Binder design against a Streptomyces CBS domain-containing protein

The chemical problem at this site was to cover exposed leucine and aromatic side chains while accommodating the charged groups around them. The target was a CBS domain-containing protein from Streptomyces, and the binder a helical miniprotein of 72 residues. All structures and outcomes here were computed, with a predicted interface score standing in for measurement.

Target sequence: LDRGDREPLEAPVGAPATPYVADFVGADRGLKRLSVTPIEPGDLVRPPVVHLDDPLATAGERLRAEGARWAVVLDGEEKLHGWISSARTKDAEGTVGEQARRMEAWLPVGAPLKRAFATMLQHDAGWIAVLDPDADHRFLGVLTPAALHEALRRSTAADSRDVPRQDVALETVHAV

Starting binder: DDDDRIFSSKRILFPLAEIFIELAEEAPPGDEARELIDDLKDLIKKIDIDKLDKKDFKKIKKILRKLIKFFR

Predicted structure:
């Protein structure tokens, strides 16, 4: 541990690594927002939705008409089953349920954004389903990397707005 | 489809990397995280998104995993 040559007025004799301690207190504050910001319902994207018993031909026509590359698949109780790509509906007979892929990863609303980030990395997933555990795990929507980013921006903006409670010029001292 | 997964990984890793870069710009990270962020910035700047290969993908993913583990 290197000693600094500077002697702040408040530093004890022997000049401890005070600058390192002070910097450590402020470090990583931005990155830590990922751990403390919860998923809110307003952060979610509503994807196209199809159901297990829908005919593949009908689901496919709808997805192509909407320009959608994929849809969430729900069961008859509106619970998450999985997803289906538009490509899997092409020239296929039968039902959505016969071609859908199971979705194994989901998160409860209110979970920290860090969990969404980690889950996307773990599963190589471009979106994560979000359910409501207080409503029998009903499907609420999906979180994408873009939606995750926007949720963090909203959290940051709210914190900045809360800081300047005083309507005086001194609030510019915070230096945004 | 495997091709869809590879393109999805590009669509996942770059936006996630940008999140960390933006967070670091909002408040300075500590020395260890700063090093990882600098490596991430350099890698993203040098990689053409249309020319991303498996080695580049693994590097980005490894850095992101280290960053996410860095915080509880």
């Amino acid at each position: 541990l290197d000693r600094g040559d500077r002697e702040p007025l408040e530093a004890p004799v022997g000049a401890p690594a005070t600058p390192y301690v002070a910097d450590f207190v402020g470090a990583d504050r931005g990155l830590k927002r990922l751990s403390v910001t919860p998923i809110e319902p307003g952060d979610l994207v509503r994807p196209p939705v199809v159901h297990l018993d829908d005919p593949l031909a009908t689901a496919g026509e709808r997805l192509r008409a909407e320009g959608a590359r994929w849809a969430v698949v729900l069961d008859g109780e509106e619970k998450l089953h999985g997803w289906i790509s538009s490509a899997r509906t092409k020239d296929a007979e039968g039902t959505v349920g016969e071609q859908a892929r199971r979705m194994e990863a989901w998160l409860p609303v209110g979970a920290p954004l860090k969990r969404a980030f980690a889950t996307m990395l773990q599963h190589d997933a471009g979106w994560i389903a979000v359910l409501d555990p207080d409503a029998d795990h009903r499907f609420l929507g999906v979180l994408t990397p873009a939606a995750l980013h926007e949720a963090l921006r909203r959290s940051t903006a709210a914190d900045s707005r809360d800081v300047p409670r005083q309507d005086v010029a001194l609030e510019t001292v915070h230096a945004v | 489809d495997d091709d869809d997964r590879i393109f999805s990984s590009k669509r996942i890793l770059f936006p996630l990397a940008e999140i960390f870069i933006e967070l670091a710009e909002e408040a300075p990270p500590g020395d260890e995280a700063r090093e990882l962020i600098d490596d991430l910035k350099d890698l993203i700047k040098k990689i053409d998104i249309d020319k991303l290969d498996k080695k580049d993908f693994k590097k980005i993913k490894k850095i992101l995993r280290k960053l996410i583990k860095f915080f509880r």

The binder's second helix laid L16, I19 and F20 around target F117, while its fourth helix covered target L121 and K114. The loop after the second helix met target D28. Each candidate was made from, and compared with, the best design so far, called the incumbent.

The first candidate combined I19→Y and F57→T, and predicted affinity fell sharply. Binder I19 had nestled against target F117, L148 and H149, whereas F57 had no consistent target contact. The variant could not be placed reliably. Tyrosine may have been too bulky, or losing the phenylalanine may have weakened the binder's fold.

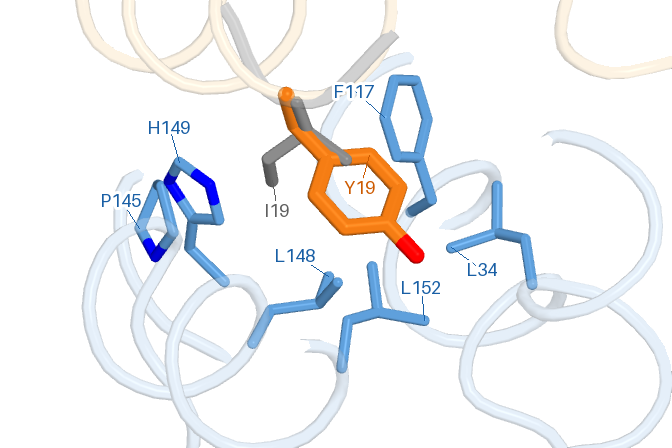
I19→Y laid onto the earlier pose near target F117, L148 and H149, with the old side chain gray, the new one orange and target residues blue. Throughout, dashed lines are the polar contacts of just the one model drawn; only those that persist from model to model count as bonds in the text.

E22→L with E26→L was computed to be unfavorable. Binder E22 had formed a hydrogen bond to target H149 and a salt bridge with R153, and binder E26 a hydrogen bond to target T156. The leucines rested against target L152, R153 and T156, but nonpolar contact apparently could not repay the lost polar bonds.

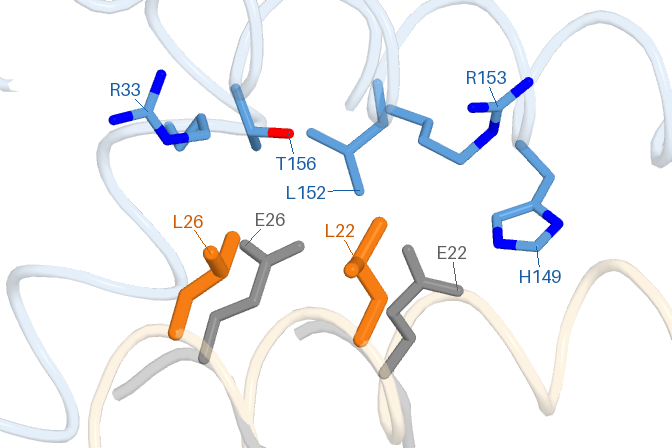
E22→L and E26→L beside target H149, L152, R153 and T156.

In the binder's loop, P29→L and G30→N together were expected to reduce affinity. Leucine, like the proline, only grazed the target, and asparagine lost the glycine's backbone hydrogen bond to target D28. Binder F20 also left target L34. Proline and glycine have unusual backbone preferences, so either replacement could have distorted the turn.

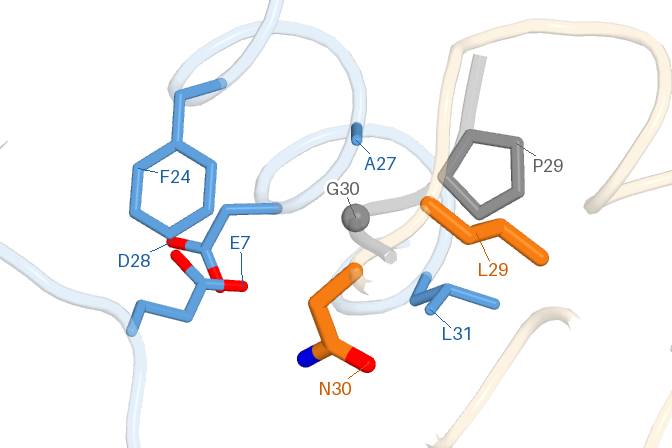
P29→L and G30→N near target A27, D28 and L31.

With A27→S, predicted affinity rose, and this design became the incumbent. The alanine had only brushed target R29 and G30. Serine settled against that arginine and hydrogen-bonded to the backbone of target G30, while binder F71 gained a backbone hydrogen bond to target S35. A small hydroxyl plausibly suited the exposed backbone at the start of this target helix.

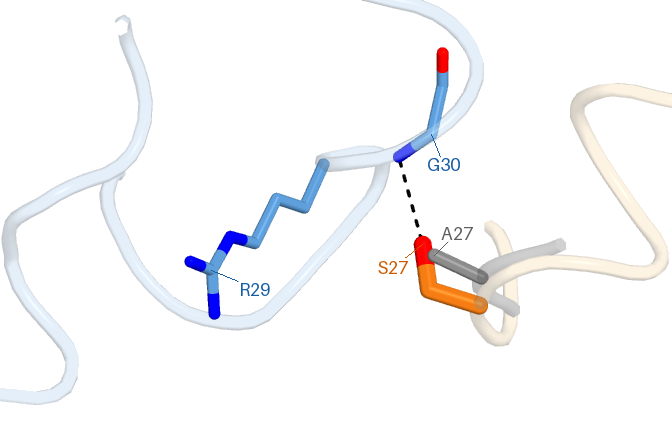
A27→S beside target R29 and G30.

P29→M alone was markedly inferior by the score. Methionine made firmer contact with target L31 than proline had, but the binder shifted. Binder S27 lost its hydrogen bond, and binder P28 and G30 lost their backbone bonds to target D28. The proline's value therefore seemed to lie in shaping the loop.

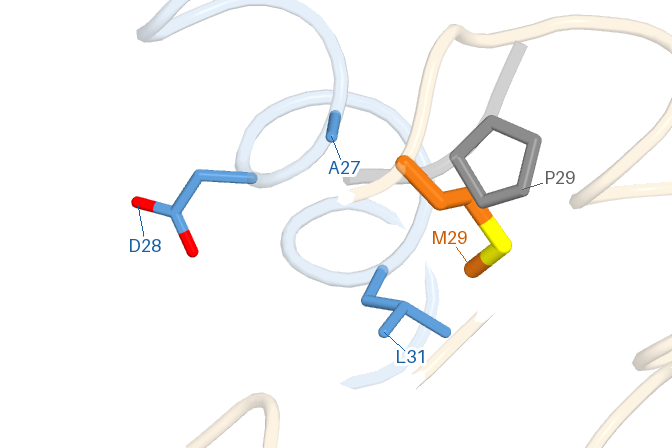
P29→M near target A27, D28 and L31.

Predicted affinity fell with R5→S, in the binder's first helix. The arginine had made only glancing contact with target W83, and serine made none that persisted. The distant hydrogen bonds from binder S27 and P28 disappeared too, but the local contacts offered little explanation.

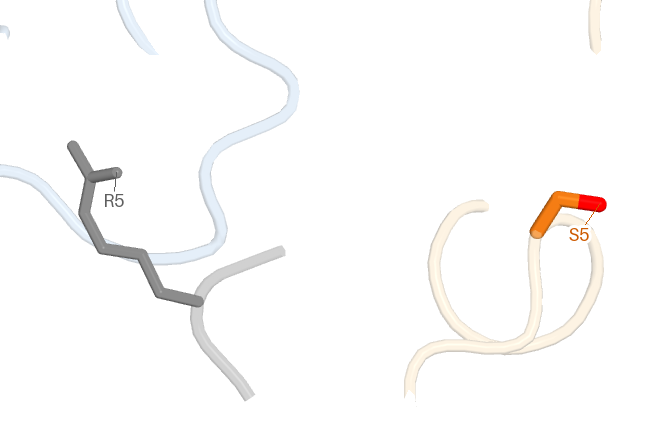
R5→S, with the old binder laid onto the new pose and no target residue close enough to draw.

F71→I, near the binder's C-terminus, was computed to be favorable and was carried forward. Phenylalanine had lain against target D28, L31 and K32. Isoleucine kept L31 and K32 and added close contact with target L34 and K114, while binder L23 reached target L34 and binder F70 took over at target D28. The smaller, branched side chain probably fitted better among the leucines, although hydrogen bonds from binder S27, P28 and position 71 (to target S35) were lost.

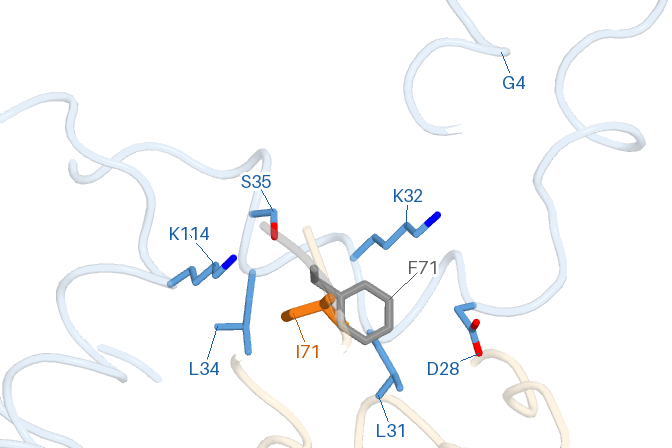
F71→I among target L31, K32, L34 and K114.

Pairing R11→K with F70→Y left predicted affinity essentially unchanged, so the incumbent stayed. Binder R11 had sat near the like charge of target R69, while lysine merely skimmed target P145. Tyrosine added a hydrogen bond to target D28, and the loop bonds from binder S27 and P28 returned. These additional polar contacts brought no net computed benefit.

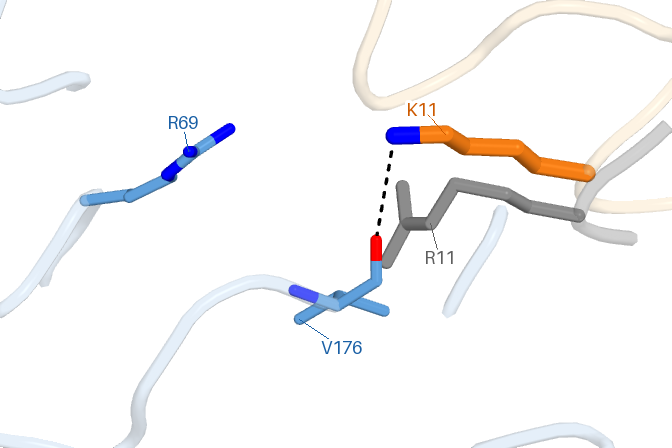
R11→K near target R69 and V176.

P15→F with F20→A was about level by the score and was not kept. The new phenylalanine extended the proline's contact with target P145 to A146 and H149, while alanine gave up most of binder F20's contact with target L31, L34 and F117. Binder I6, F7 and S9 also gained contacts. Gains and losses may have cancelled, so this did not show that F20 was dispensable.

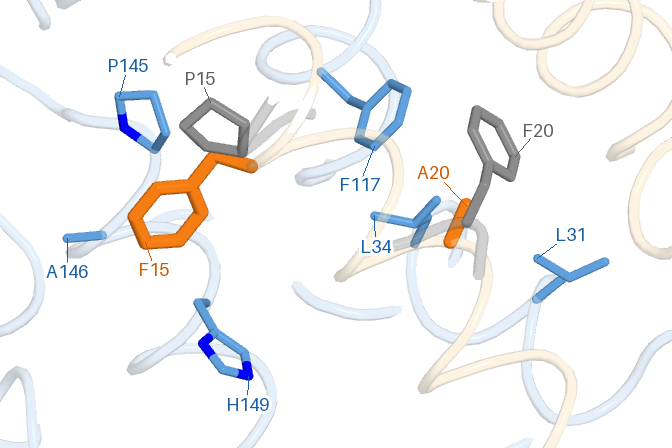
P15→F and F20→A with target L31, L34, F117, P145 and H149.

The combination of P29→G and R65→L was expected to reduce affinity greatly. Glycine lost the proline's contacts with target D28 and L31, and neighboring binder G30 lost its backbone hydrogen bond. Leucine touched target L121, as the arginine had, though binder K61 no longer lay against it. A loosened loop would agree with the earlier proline replacements, but R65→L may have contributed.

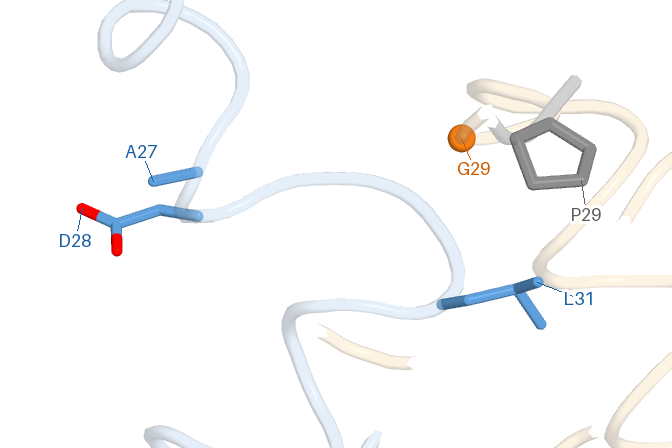
P29→G near target A27, D28 and L31.

E26→F with R65→F proved inferior by the score. Binder E26 had no stable contact in the incumbent, and its replacement reached target T156. The phenylalanine at binder position 65 kept target L121 and added Q122. The contacts did not explain the decline, though these largely polar margins may offer hydrophobic side chains little burial.

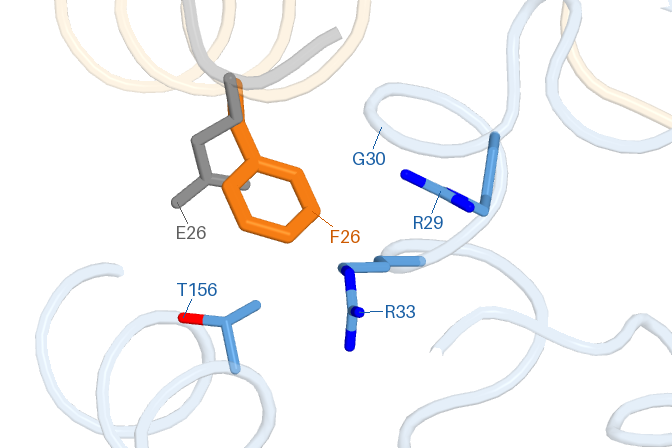
E26→F near target R33 and T156.

Predicted affinity dropped steeply with L16→W and R72→Y. Binder L16 had fitted among target F117, M120, L121 and P145. Tryptophan lost L121, the pose moved, and binder I12 left target D124 and A125. Position 72 touched the target only lightly before and after, which made crowding by the indole the likelier, though unisolated, cause.

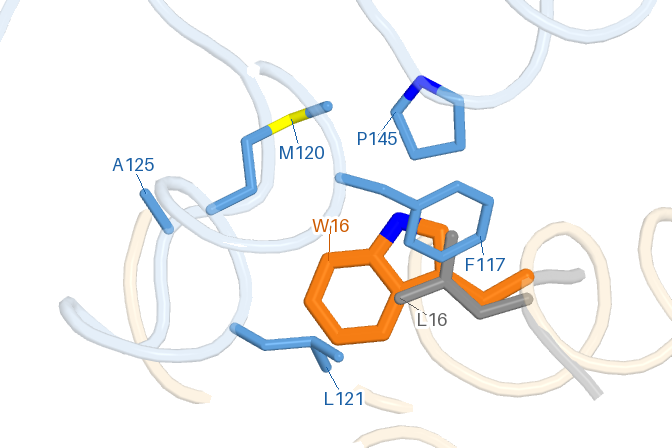
L16→W among target F117, M120, L121 and P145.

S9→P with I68→L was expected to enhance affinity, and both changes entered the incumbent. Binder position 9 had no lasting contact as either residue. At position 68, leucine kept target F117 and exchanged K114 for A118. Meanwhile binder D2 met target A87, and binder D3 formed salt bridges with target R88 and R101. Proline may have oriented the acidic N-terminal segment, or leucine may have improved the nonpolar fit.

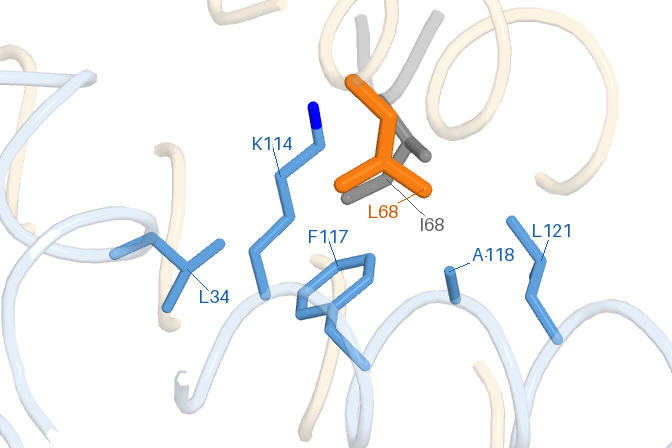
I68→L beside target K114, F117 and A118.

I6→A together with A33→Q was computed to be unfavorable. Binder I6 had rested on target S85, whereas alanine only grazed target D124 and A125, and binder D2 lost target A87. Glutamine turned a faint contact into a hydrogen bond with target D28 and packing against L31, yet the pair still lost ground.

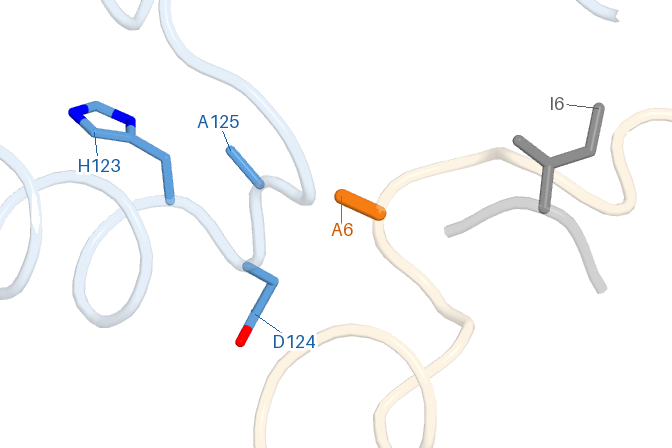
I6→A near target H123, D124 and A125, with the old binder laid onto the new pose.

I6→A with R11→E was computed to be roughly neutral and was not adopted. Glutamate replaced the like-charge approach to target R69 with a salt bridge, and alanine made a backbone hydrogen bond to the same arginine. Binder D4 replaced D3 as the partner of target R101. Better charge matching might have offset the loss of isoleucine, but the previous decline could equally have come from A33→Q.

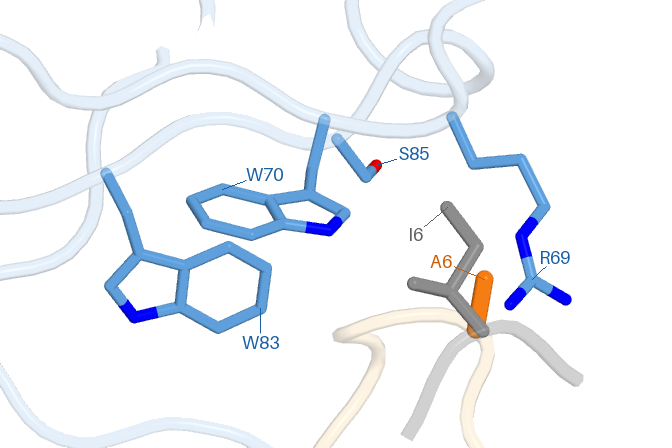
I6→A near target R69, W70, W83 and S85.

With F7→L and L67→M, predicted affinity fell. Binder F7 had contacted target W70, W83, G126 and W127, while leucine touched only G126 and V176. Binder D3 also lost its salt bridge with target R101. Methionine pressed more closely on target L31, so the lost aromatic packing seemed the more probable cause.

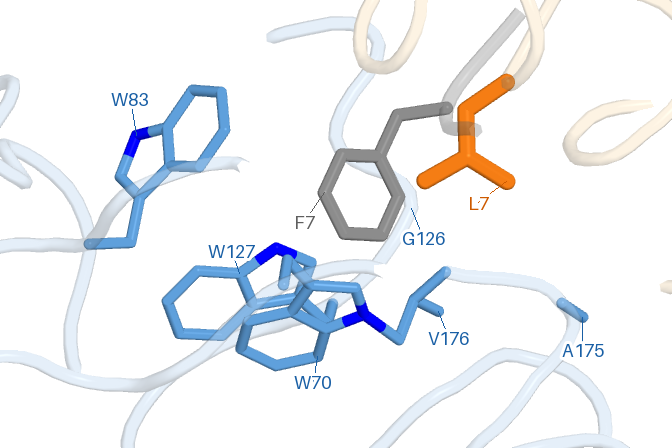
F7→L near target W70, W83, G126, W127 and V176.

P15→A with R72→Q was superior by the score and became the incumbent. Alanine loosened the contact with target P145, and glutamine, like the arginine, only brushed target K114. Binder L16 moved from target P145 to L121, binder P9 replaced I12 against target D124, and binder R11 no longer crowded target R69. Removing a proline may have relaxed the second helix, and glutamine may have eased repulsion near K114, but neither change was tested alone.

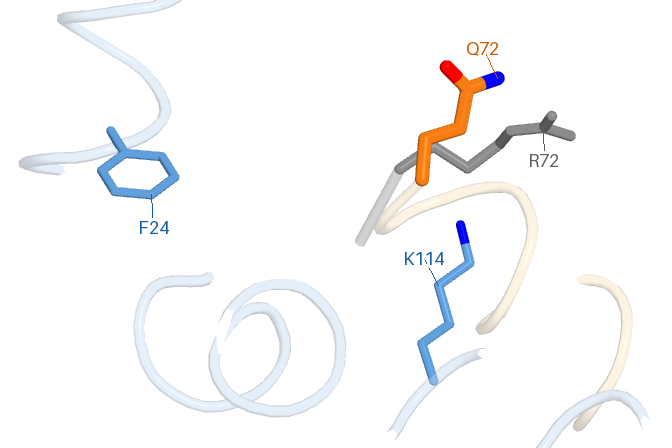
R72→Q near target F24 and K114.

That design was the best overall, carrying S9→P, P15→A, A27→S, I68→L, F71→I and R72→Q. Its predicted affinity was far above that of the start, and its interface was modelled with confidence.

Final binder: DDDDRIFSPKRILFALAEIFIELAEESPPGDEARELIDDLKDLIKKIDIDKLDKKDFKKIKKILRKLLKFIQ

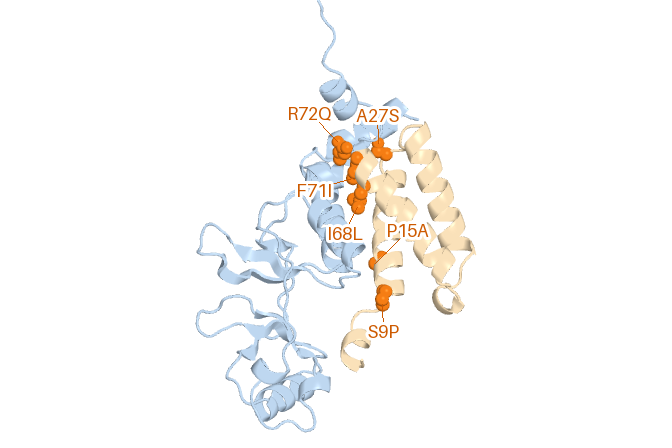
The final complex, with the target pale blue, the binder pale orange and side chains that differ from the start as orange spheres.

For this target, the predictions favored moderately sized hydrophobic side chains at the center: binder L16, I19, L64 and L68 over target F117 and L121, and binder F20, L23 and I71 over target L31 and L34. They also favored an aromatic at binder position 7 among the target's tryptophans, though that evidence came from a paired change. At the rim, the best model matched charges, with binder E22 at target H149 and R153, E26 at target R33, K61 at target D124, and D3 at target R101. In the binder's loop, the predictions favored proline at 29, with glycine beside it, and serine at 27, although the serine's hydrogen bond did not persist.

The clearest change to avoid was replacing binder P29. Large aromatics at binder positions 16 and 19, and hydrophobic replacements at 22, 26 and 65, appeared only in paired changes, but all those candidates had lower predicted affinity. Added contact alone was a poor guide, and the predictions tended to favor modest changes that preserved the loop and the charged rim.